The target is a bacterial transcriptional activator domain-containing protein from an unclassified Paenibacillus.

Target sequence: MTKAVNTYQRIVELHPYHEPGYLALMEFYNRLGELSFVQEQNEKLRSLLWQDLKLTPSPKVERWYANWKRLYT

Starting antibody, numbered sequentially along each chain: VH: EVQLVESGGGLVQPGGSLRLSCAASEFSFSDPIMSWVRQAPGKGLEWVSVIYGDRITSYADSVKGRFTISRDNSKNTLYLQMNSLRAEDTGVYYCARNHHENFDYWGQGTLVTVSS VL: DIQMTQSPSSLSASVGDRVTITCQASQDISDFLNWYQQKPGKAPKLLIFDASTLVTGVPSRFSASGSGTDFTFTISSLQPEDIATYYCHQYALYPQTFGQGTRLEIK

Computed backbone of the complex, before any changes:
């Protein structure tokens, strides 16, 4: 619902490395069929983690995105 | 092996200040995300603060404006500057590694007592 | 803030018993939940993350399950060294919060 999306959008604004917030946004946009927004959230998270912290996303997020991507190839 | 050792706790009067330190082995301090978690005597755990890298910080509402988390990677040390201390800040303070939002390594803790 | 409520607050059980601890979140947290063990006088130790994933090296008698608001932590055959307080911890939303703890004693 819109409340849940706004909550996670707020969280990633305040905590730009918070992986649950990005995963929730990707799941939401996927249900809406907004494929470019799913990709955008993943790319933003990966870029911020690598550029700022030299980290990659957790296995949980990486598996979710890999599975999602498989559905749209 | 990851080892974290807290220090700097002690007895302080209300309104006072303390600076806690958390020393890490060079290996463990390569992790960019660290947190402080506290535990009042006989009570449960309370998240206090997190630092991402050396730049972005967040705080529990109960300590916001009074506590400051920071780190010095050249000394492999995490800090918690605690100002305007209150009786409810009494407890054991742990530093912990935050690995994908999991606290997978903890120090042994340092006791802070805020009392008249 | 998300409140985490553990049940029971304390329990006593015999060596070999199956022990079950529950944790209820005040709102849906998906599977963003961890379990910690804290032995007397020691720091907490992470046992289980992401609701059900056992940390490498943690004995297989420990397990957990759940999603959404209701979570369960189980020790299949209680051992004397399992005397501790157990905490659930949600990381779905800030502030991150812990349950009040469940103190486990051996009869």

Every structure and every effect on binding described here comes from computation, not from experiment.

The starting antibody, which serves as the first template, receives VH p.Ile33Pro/VL p.Tyr91Trp. VH Ile33 lies against target Leu53 and Leu55, while VL Tyr91 touches target Pro20 and makes a backbone hydrogen bond to target His18. The mutant is a much poorer predicted binder, with no reliably modelled complex. Proline may distort CDR-H1, or tryptophan may be too large for its site.

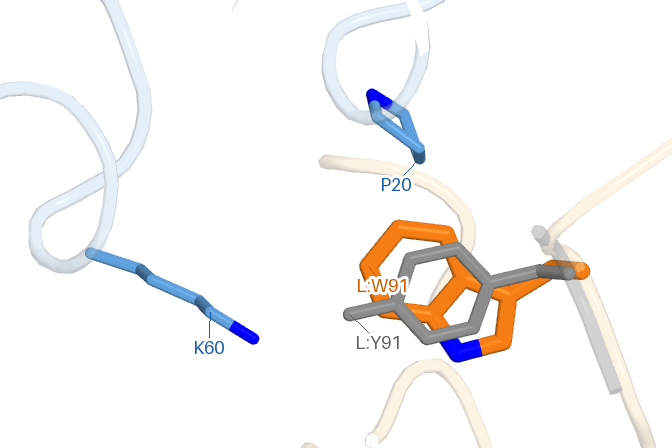
VL p.Tyr91Trp is shown near target Pro20 and Lys60, with the old side chain gray, the new one orange and target residues blue. Each close-up shows one of several predicted models, with close polar atoms joined by dashes; only those that persist from model to model count as bonds in the text.

In VL p.Asp50Gln/p.Tyr91Arg, the same tyrosine changes along with a CDR-L2 aspartate that grazes target Lys60. Predicted affinity falls. VL Gln50 packs against that lysine, but VL Arg91 loses the hydrogen bond and only brushes target His18 and Pro20. A flexible, charged chain is probably a poor substitute for a ring resting on proline.

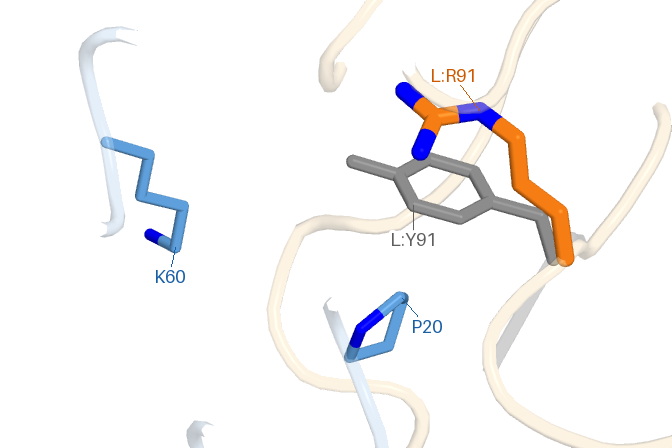
VL p.Tyr91Arg is shown with target Pro20 and Lys60.

VH p.Pro32Leu/VH p.Ser58Lys/VL p.Leu93Met alters three loops. VH Pro32 contacts target Leu53 and Leu55, VH Ser58 skims target His15, and VL Leu93 meets target Ile11. The combination is computed to be highly unfavorable. No trustworthy binding mode emerges, so contacts cannot identify the cause.

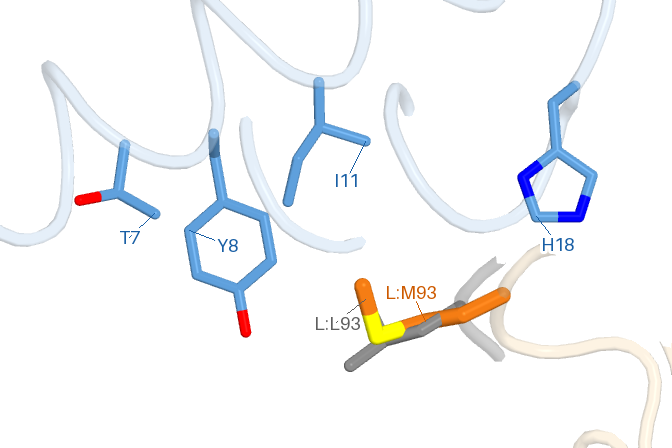
VL p.Leu93Met is shown with target Thr7, Tyr8, Ile11 and His18.

VH p.Gly53Ile/p.His100Pro replaces a glycine just within reach of target Leu53 and a CDR-H3 histidine that hydrogen-bonds to target Glu19 and touches target Ser58. It is predicted to impair binding severely, and the antibody's placement becomes uncertain. Proline cannot donate that hydrogen bond, and both mutations restrict the backbone, which may reshape the loops.

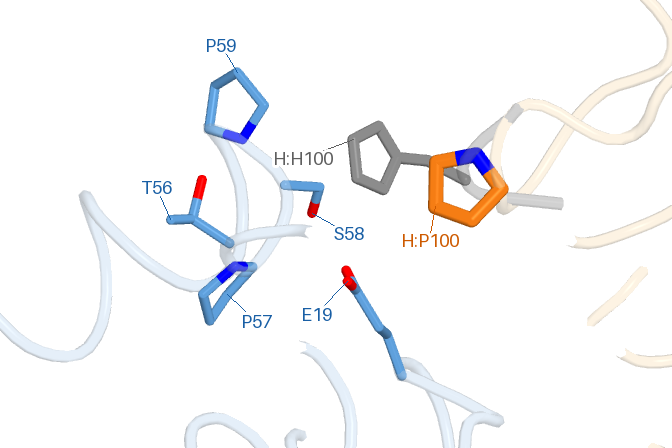
VH p.His100Pro is shown with target Glu19 and Thr56 through Pro59.

VH p.Pro32Glu/p.Ile56Leu changes the proline on the target's leucine pair and a CDR-H2 isoleucine covering target Pro16 and Tyr17. This is predicted to destabilize the complex. VH Glu32 finds no lasting partner, and VH Leu56 retains only target Pro16. A carboxylate suits leucines poorly, and the lost packing seems to outweigh gains elsewhere, including a hydrogen bond from VH Tyr52 to target His15.

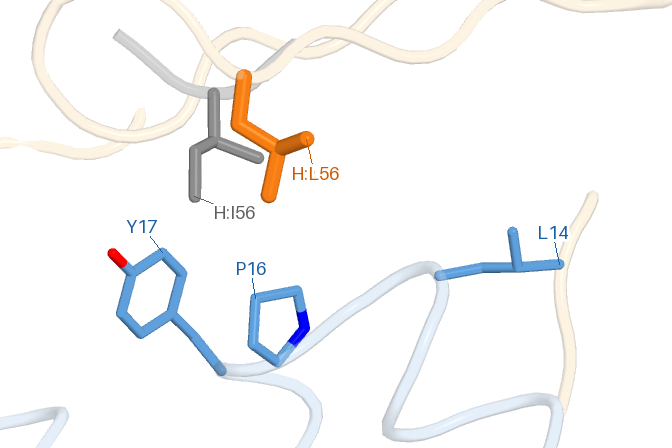
VH p.Ile56Leu is shown with target Leu14, Pro16 and Tyr17.

VH p.Ile33Trp/p.His100Thr exchanges the isoleucine on target Leu53 and Leu55 and the histidine bonded to target Glu19. Predicted affinity falls steeply, and modelling yields no dependable complex. Tryptophan may crowd the leucines, while threonine may be too short to reach the glutamate.

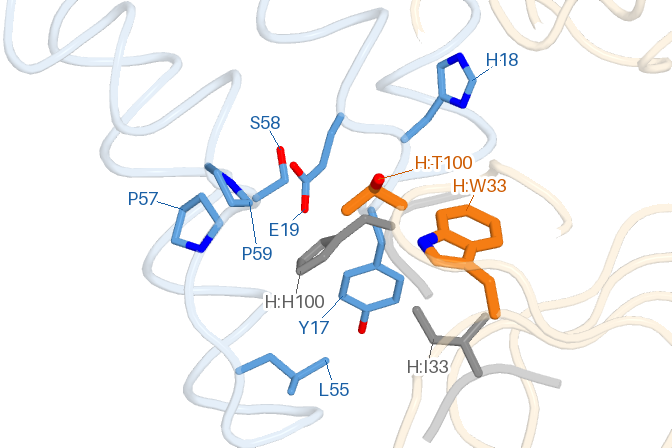
VH p.Ile33Trp/p.His100Thr is shown with target Tyr17, His18, Glu19, Leu55 and Pro57 through Pro59.

In VH p.Tyr52Val/VL p.Asp31Glu, the original tyrosine packs against target Tyr17 and Leu53, and the aspartate forms a salt bridge with target Lys60. The result is a far poorer predicted binder with no settled orientation. Because glutamate preserves the charge, loss of the ring is the likelier cause, although a longer acid could also disturb the bridge.

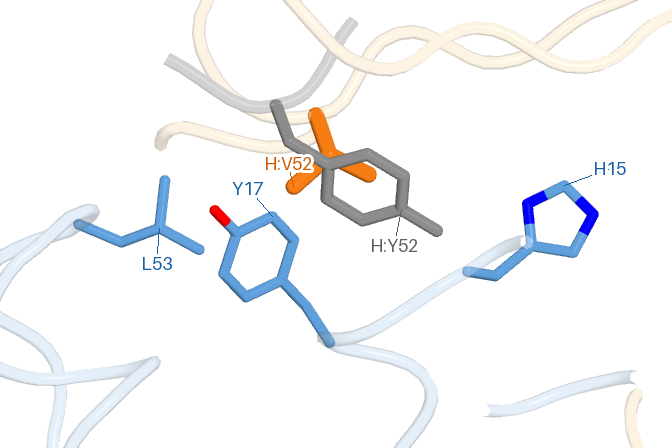
VH p.Tyr52Val is shown with target His15, Tyr17 and Leu53.

VH p.Ile56Tyr/p.Ser58Asn replaces the isoleucine over target Pro16 and Tyr17 and the serine bordering target His15. The pair is predicted to improve binding and becomes the template. VH Tyr56 keeps both packing partners and adds a hydrogen bond to target His15, whereas VH Asn58 remains peripheral. Elsewhere, VH Arg55 reaches target Asp52 and VH Ile33 loses target Leu53. A ring with a polar tip plausibly suits this partly polar loop, though neither mutation is tested alone.

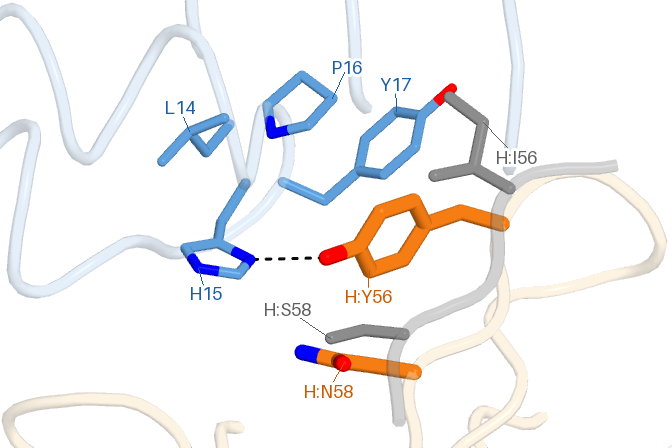
VH p.Ile56Tyr/p.Ser58Asn is shown with target Leu14 through Tyr17.

Within CDR-H3, VH p.His100Phe/p.Asn102Lys changes the histidine at target Glu19 and Ser58 and an asparagine with no persistent target contact. Predicted affinity rises, and both mutations enter the template. VH Phe100 gives up the hydrogen bond but packs against target Glu19, Leu49, Leu55, Pro57 and Ser58, while VH Lys102 has no stable partner. VH Arg55 also gains target Tyr17, and VL Asp50 closes on target Lys60. Filling a largely nonpolar site is the probable benefit.

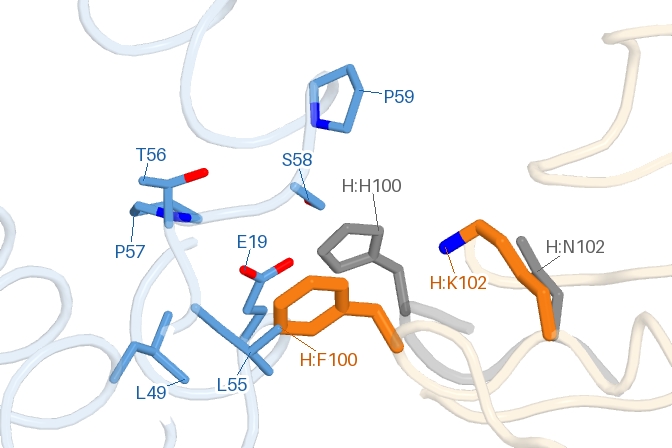
VH p.His100Phe/p.Asn102Lys is shown with target Glu19, Leu49 and Leu55 through Pro59.

VH p.Tyr52Ile/VL p.Leu93Lys substitutes the ring on target Tyr17 and Leu53 and a leucine that now only grazes target Ile11 and His18. The mutant is computed to be unfavorable. VH Ile52 keeps the tyrosine's partners, and VL Lys93 brushes target Tyr8 and His18. However, VH Ile33 loses target Leu55, and VH Phe100 trades target Glu19 and Leu49 for Pro59. The smaller residue at VH 52 may let the interface shift.

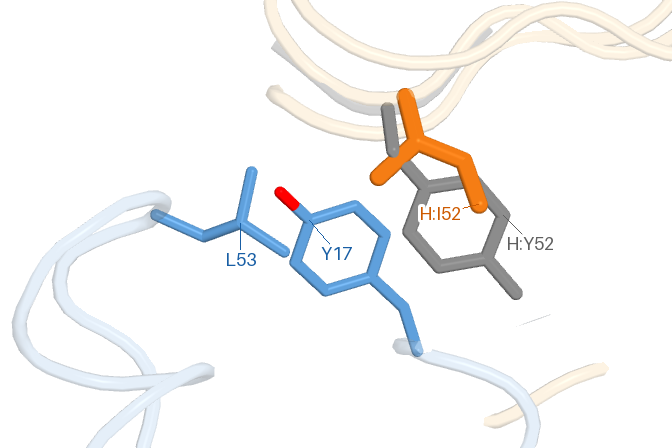
VH p.Tyr52Ile is shown with target Tyr17 and Leu53.

VH p.Ile33Val/p.Tyr52Gly alters the isoleucine on target Leu55 and the tyrosine on target Tyr17 and Leu53. It is predicted to destabilize the complex greatly. VH Gly52 scarcely reaches either partner, and VH Val33 moves to target Leu53. VH Pro32 loses target Leu55 and VH Arg55 its target contacts, although VH Asn58 gains a hydrogen bond to target His15. The tyrosine thus appears to support its neighbors' packing too.

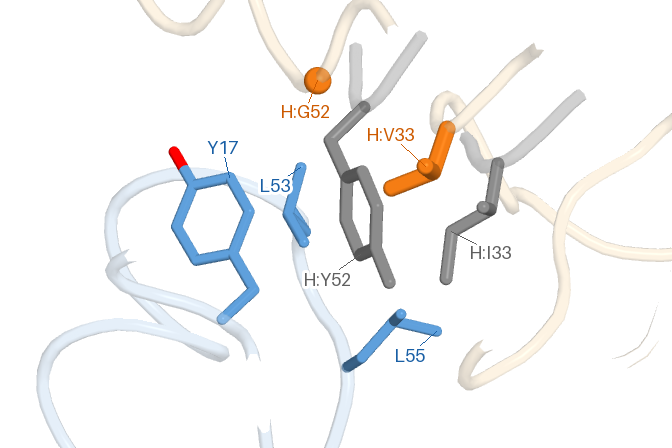
VH p.Ile33Val/p.Tyr52Gly is shown with target Tyr17, Leu53 and Leu55.

VH p.His99Tyr/VH p.Phe103Leu/VL p.Leu93Lys combines changes at two CDR-H3 residues lacking regular target contact with one at the leucine skirting target Ile11 and His18. This mutant is a better predicted binder and replaces the template. VH Tyr99 packs against target Pro59, VH Leu103 makes no lasting contact, and VL Lys93 again brushes target Tyr8 and His18. The new ring on proline is a plausible explanation, but indirect effects of the other mutations cannot be excluded.

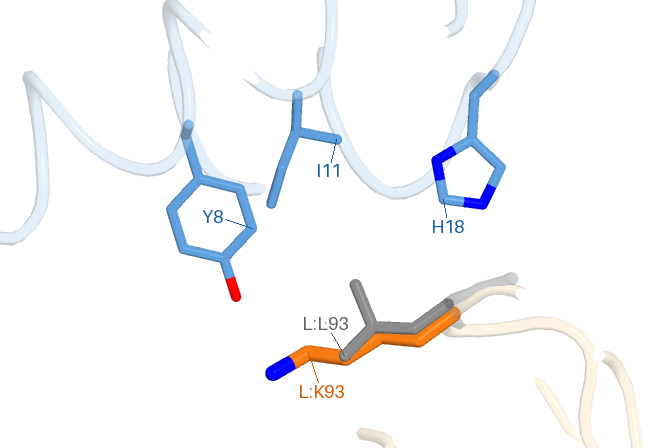
VL p.Leu93Lys is shown with target Tyr8, Ile11 and His18.

VH p.Pro32Ile/p.Phe100Asn replaces the proline on target Leu53 and Leu55 and the phenylalanine lying among target Glu19, Leu49, Leu55, Pro57 and Ser58. Predicted affinity falls sharply. VH Ile32 keeps only target Leu55, VH Asn100 keeps only target Ser58, and VH Tyr99 leaves target Pro59. A small amide probably leaves the nonpolar site underfilled.

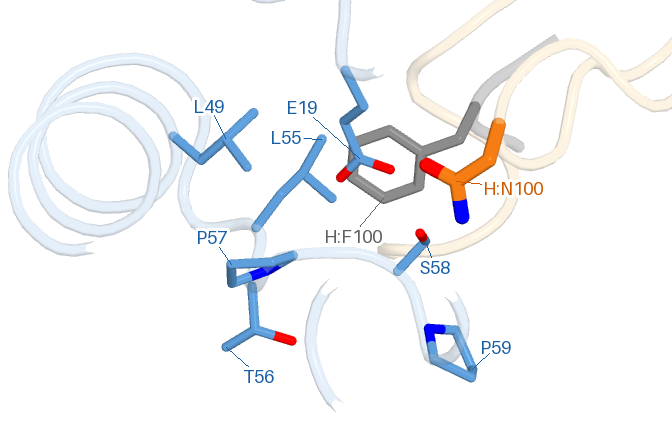
VH p.Phe100Asn is shown with target Glu19, Leu49 and Leu55 through Pro59.

VH p.Tyr52Arg/p.Asn58Ile changes the ring against target Tyr17 and Leu53 and the asparagine at the edge of target His15. The mutations are computed to be very unfavorable, leaving no credible bound arrangement. Arginine may bring charge where the target offers aromatic and aliphatic surface, though the isoleucine could contribute.

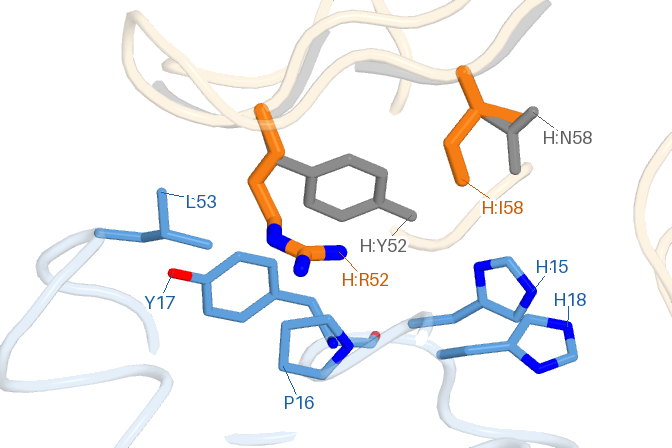
VH p.Tyr52Arg/p.Asn58Ile, overlaid on the template's pose, is shown with target His15 through His18 and Leu53.

VH p.Pro32Ala/p.Phe100His again alters the proline on the target's leucine pair and the phenylalanine between target Glu19 and Pro57. It is predicted to impair binding. VH His100 hydrogen-bonds to target Glu19 and the backbone of target Thr56 and Ser58, retaining much of the packing but not target Leu49. VH Ala32 disengages, VH Ile33 loses target Leu55, and VH Tyr99 shifts from target Pro59 to Leu55. The added hydrogen bonds apparently do not repay the lost nonpolar contact.

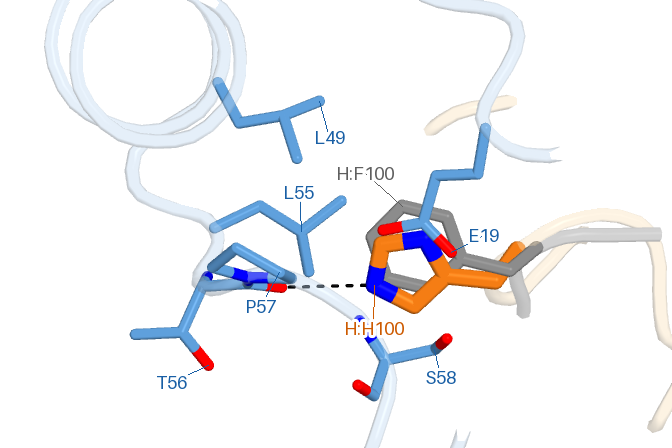
VH p.Phe100His is shown with target Glu19, Leu49 and Leu55 through Ser58.

VH p.Tyr52Val/p.Phe100Gly exchanges the rings facing target Tyr17 and Leu53 and the site around target Leu49 and Pro57. The mutant is a much poorer predicted binder and cannot be placed with confidence. Removing both rings presumably leaves gaps at both sites.

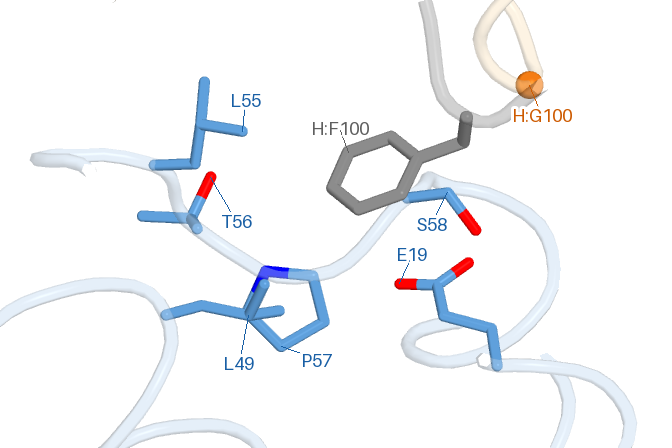
VH p.Tyr52Val/p.Phe100Gly, overlaid on the template's pose, is shown with target Glu19, Leu49 and Leu55 through Ser58.

The best design carries VH p.Ile56Tyr/p.Ser58Asn/p.His99Tyr/p.His100Phe/p.Asn102Lys/p.Phe103Leu and VL p.Leu93Lys. It is a far better predicted binder than the starting antibody, and its interface is modelled with confidence.

Final sequence: VH: EVQLVESGGGLVQPGGSLRLSCAASEFSFSDPIMSWVRQAPGKGLEWVSVIYGDRYTNYADSVKGRFTISRDNSKNTLYLQMNSLRAEDTGVYYCARNYFEKLDYWGQGTLVTVSS VL: DIQMTQSPSSLSASVGDRVTITCQASQDISDFLNWYQQKPGKAPKLLIFDASTLVTGVPSRFSASGSGTDFTFTISSLQPEDIATYYCHQYAKYPQTFGQGTRLEIK

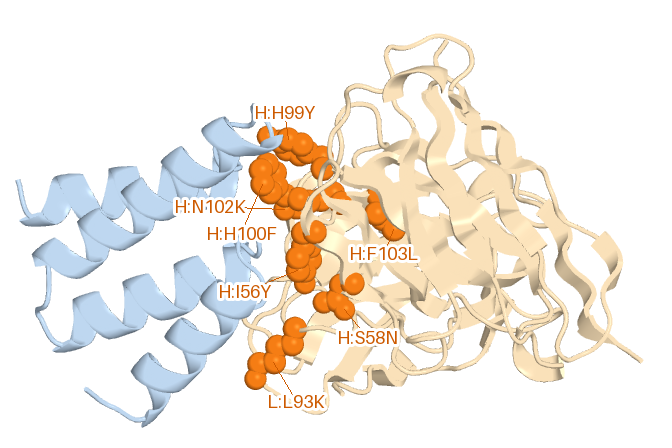
The whole final complex is shown with the target pale blue, the antibody pale orange and side chains that differ from the start as orange spheres.

Against this target, the predictions favor aromatic side chains on its proline- and leucine-rich surface. These are VH Phe100 among target Leu49, Leu55 and Pro57, VH Tyr52 against target Tyr17 and Leu53, VH Tyr99 on target Pro59, and VL Phe32 and Tyr91 on target Pro20. VH Tyr56 adds a hydrogen bond to target His15, which VL Tyr94 also touches. Compact, nonpolar VH Pro32 and Ile33 cover the leucine pair. Polar anchors complete the modelled interface: salt bridges join VL Asp31 to target Lys60 and VH Arg55 to target Asp52, and backbone hydrogen bonds link VL Tyr91 and Ala92 to target His18.

The predictions disfavor small or polar replacements for VH Phe100, and every tested replacement of VH Pro32, Ile33 or Tyr52 or of VL Tyr91. Since mutations always come in combination, these preferences are inferences, best supported at VH 32, 52 and 100, where the pattern recurs most often.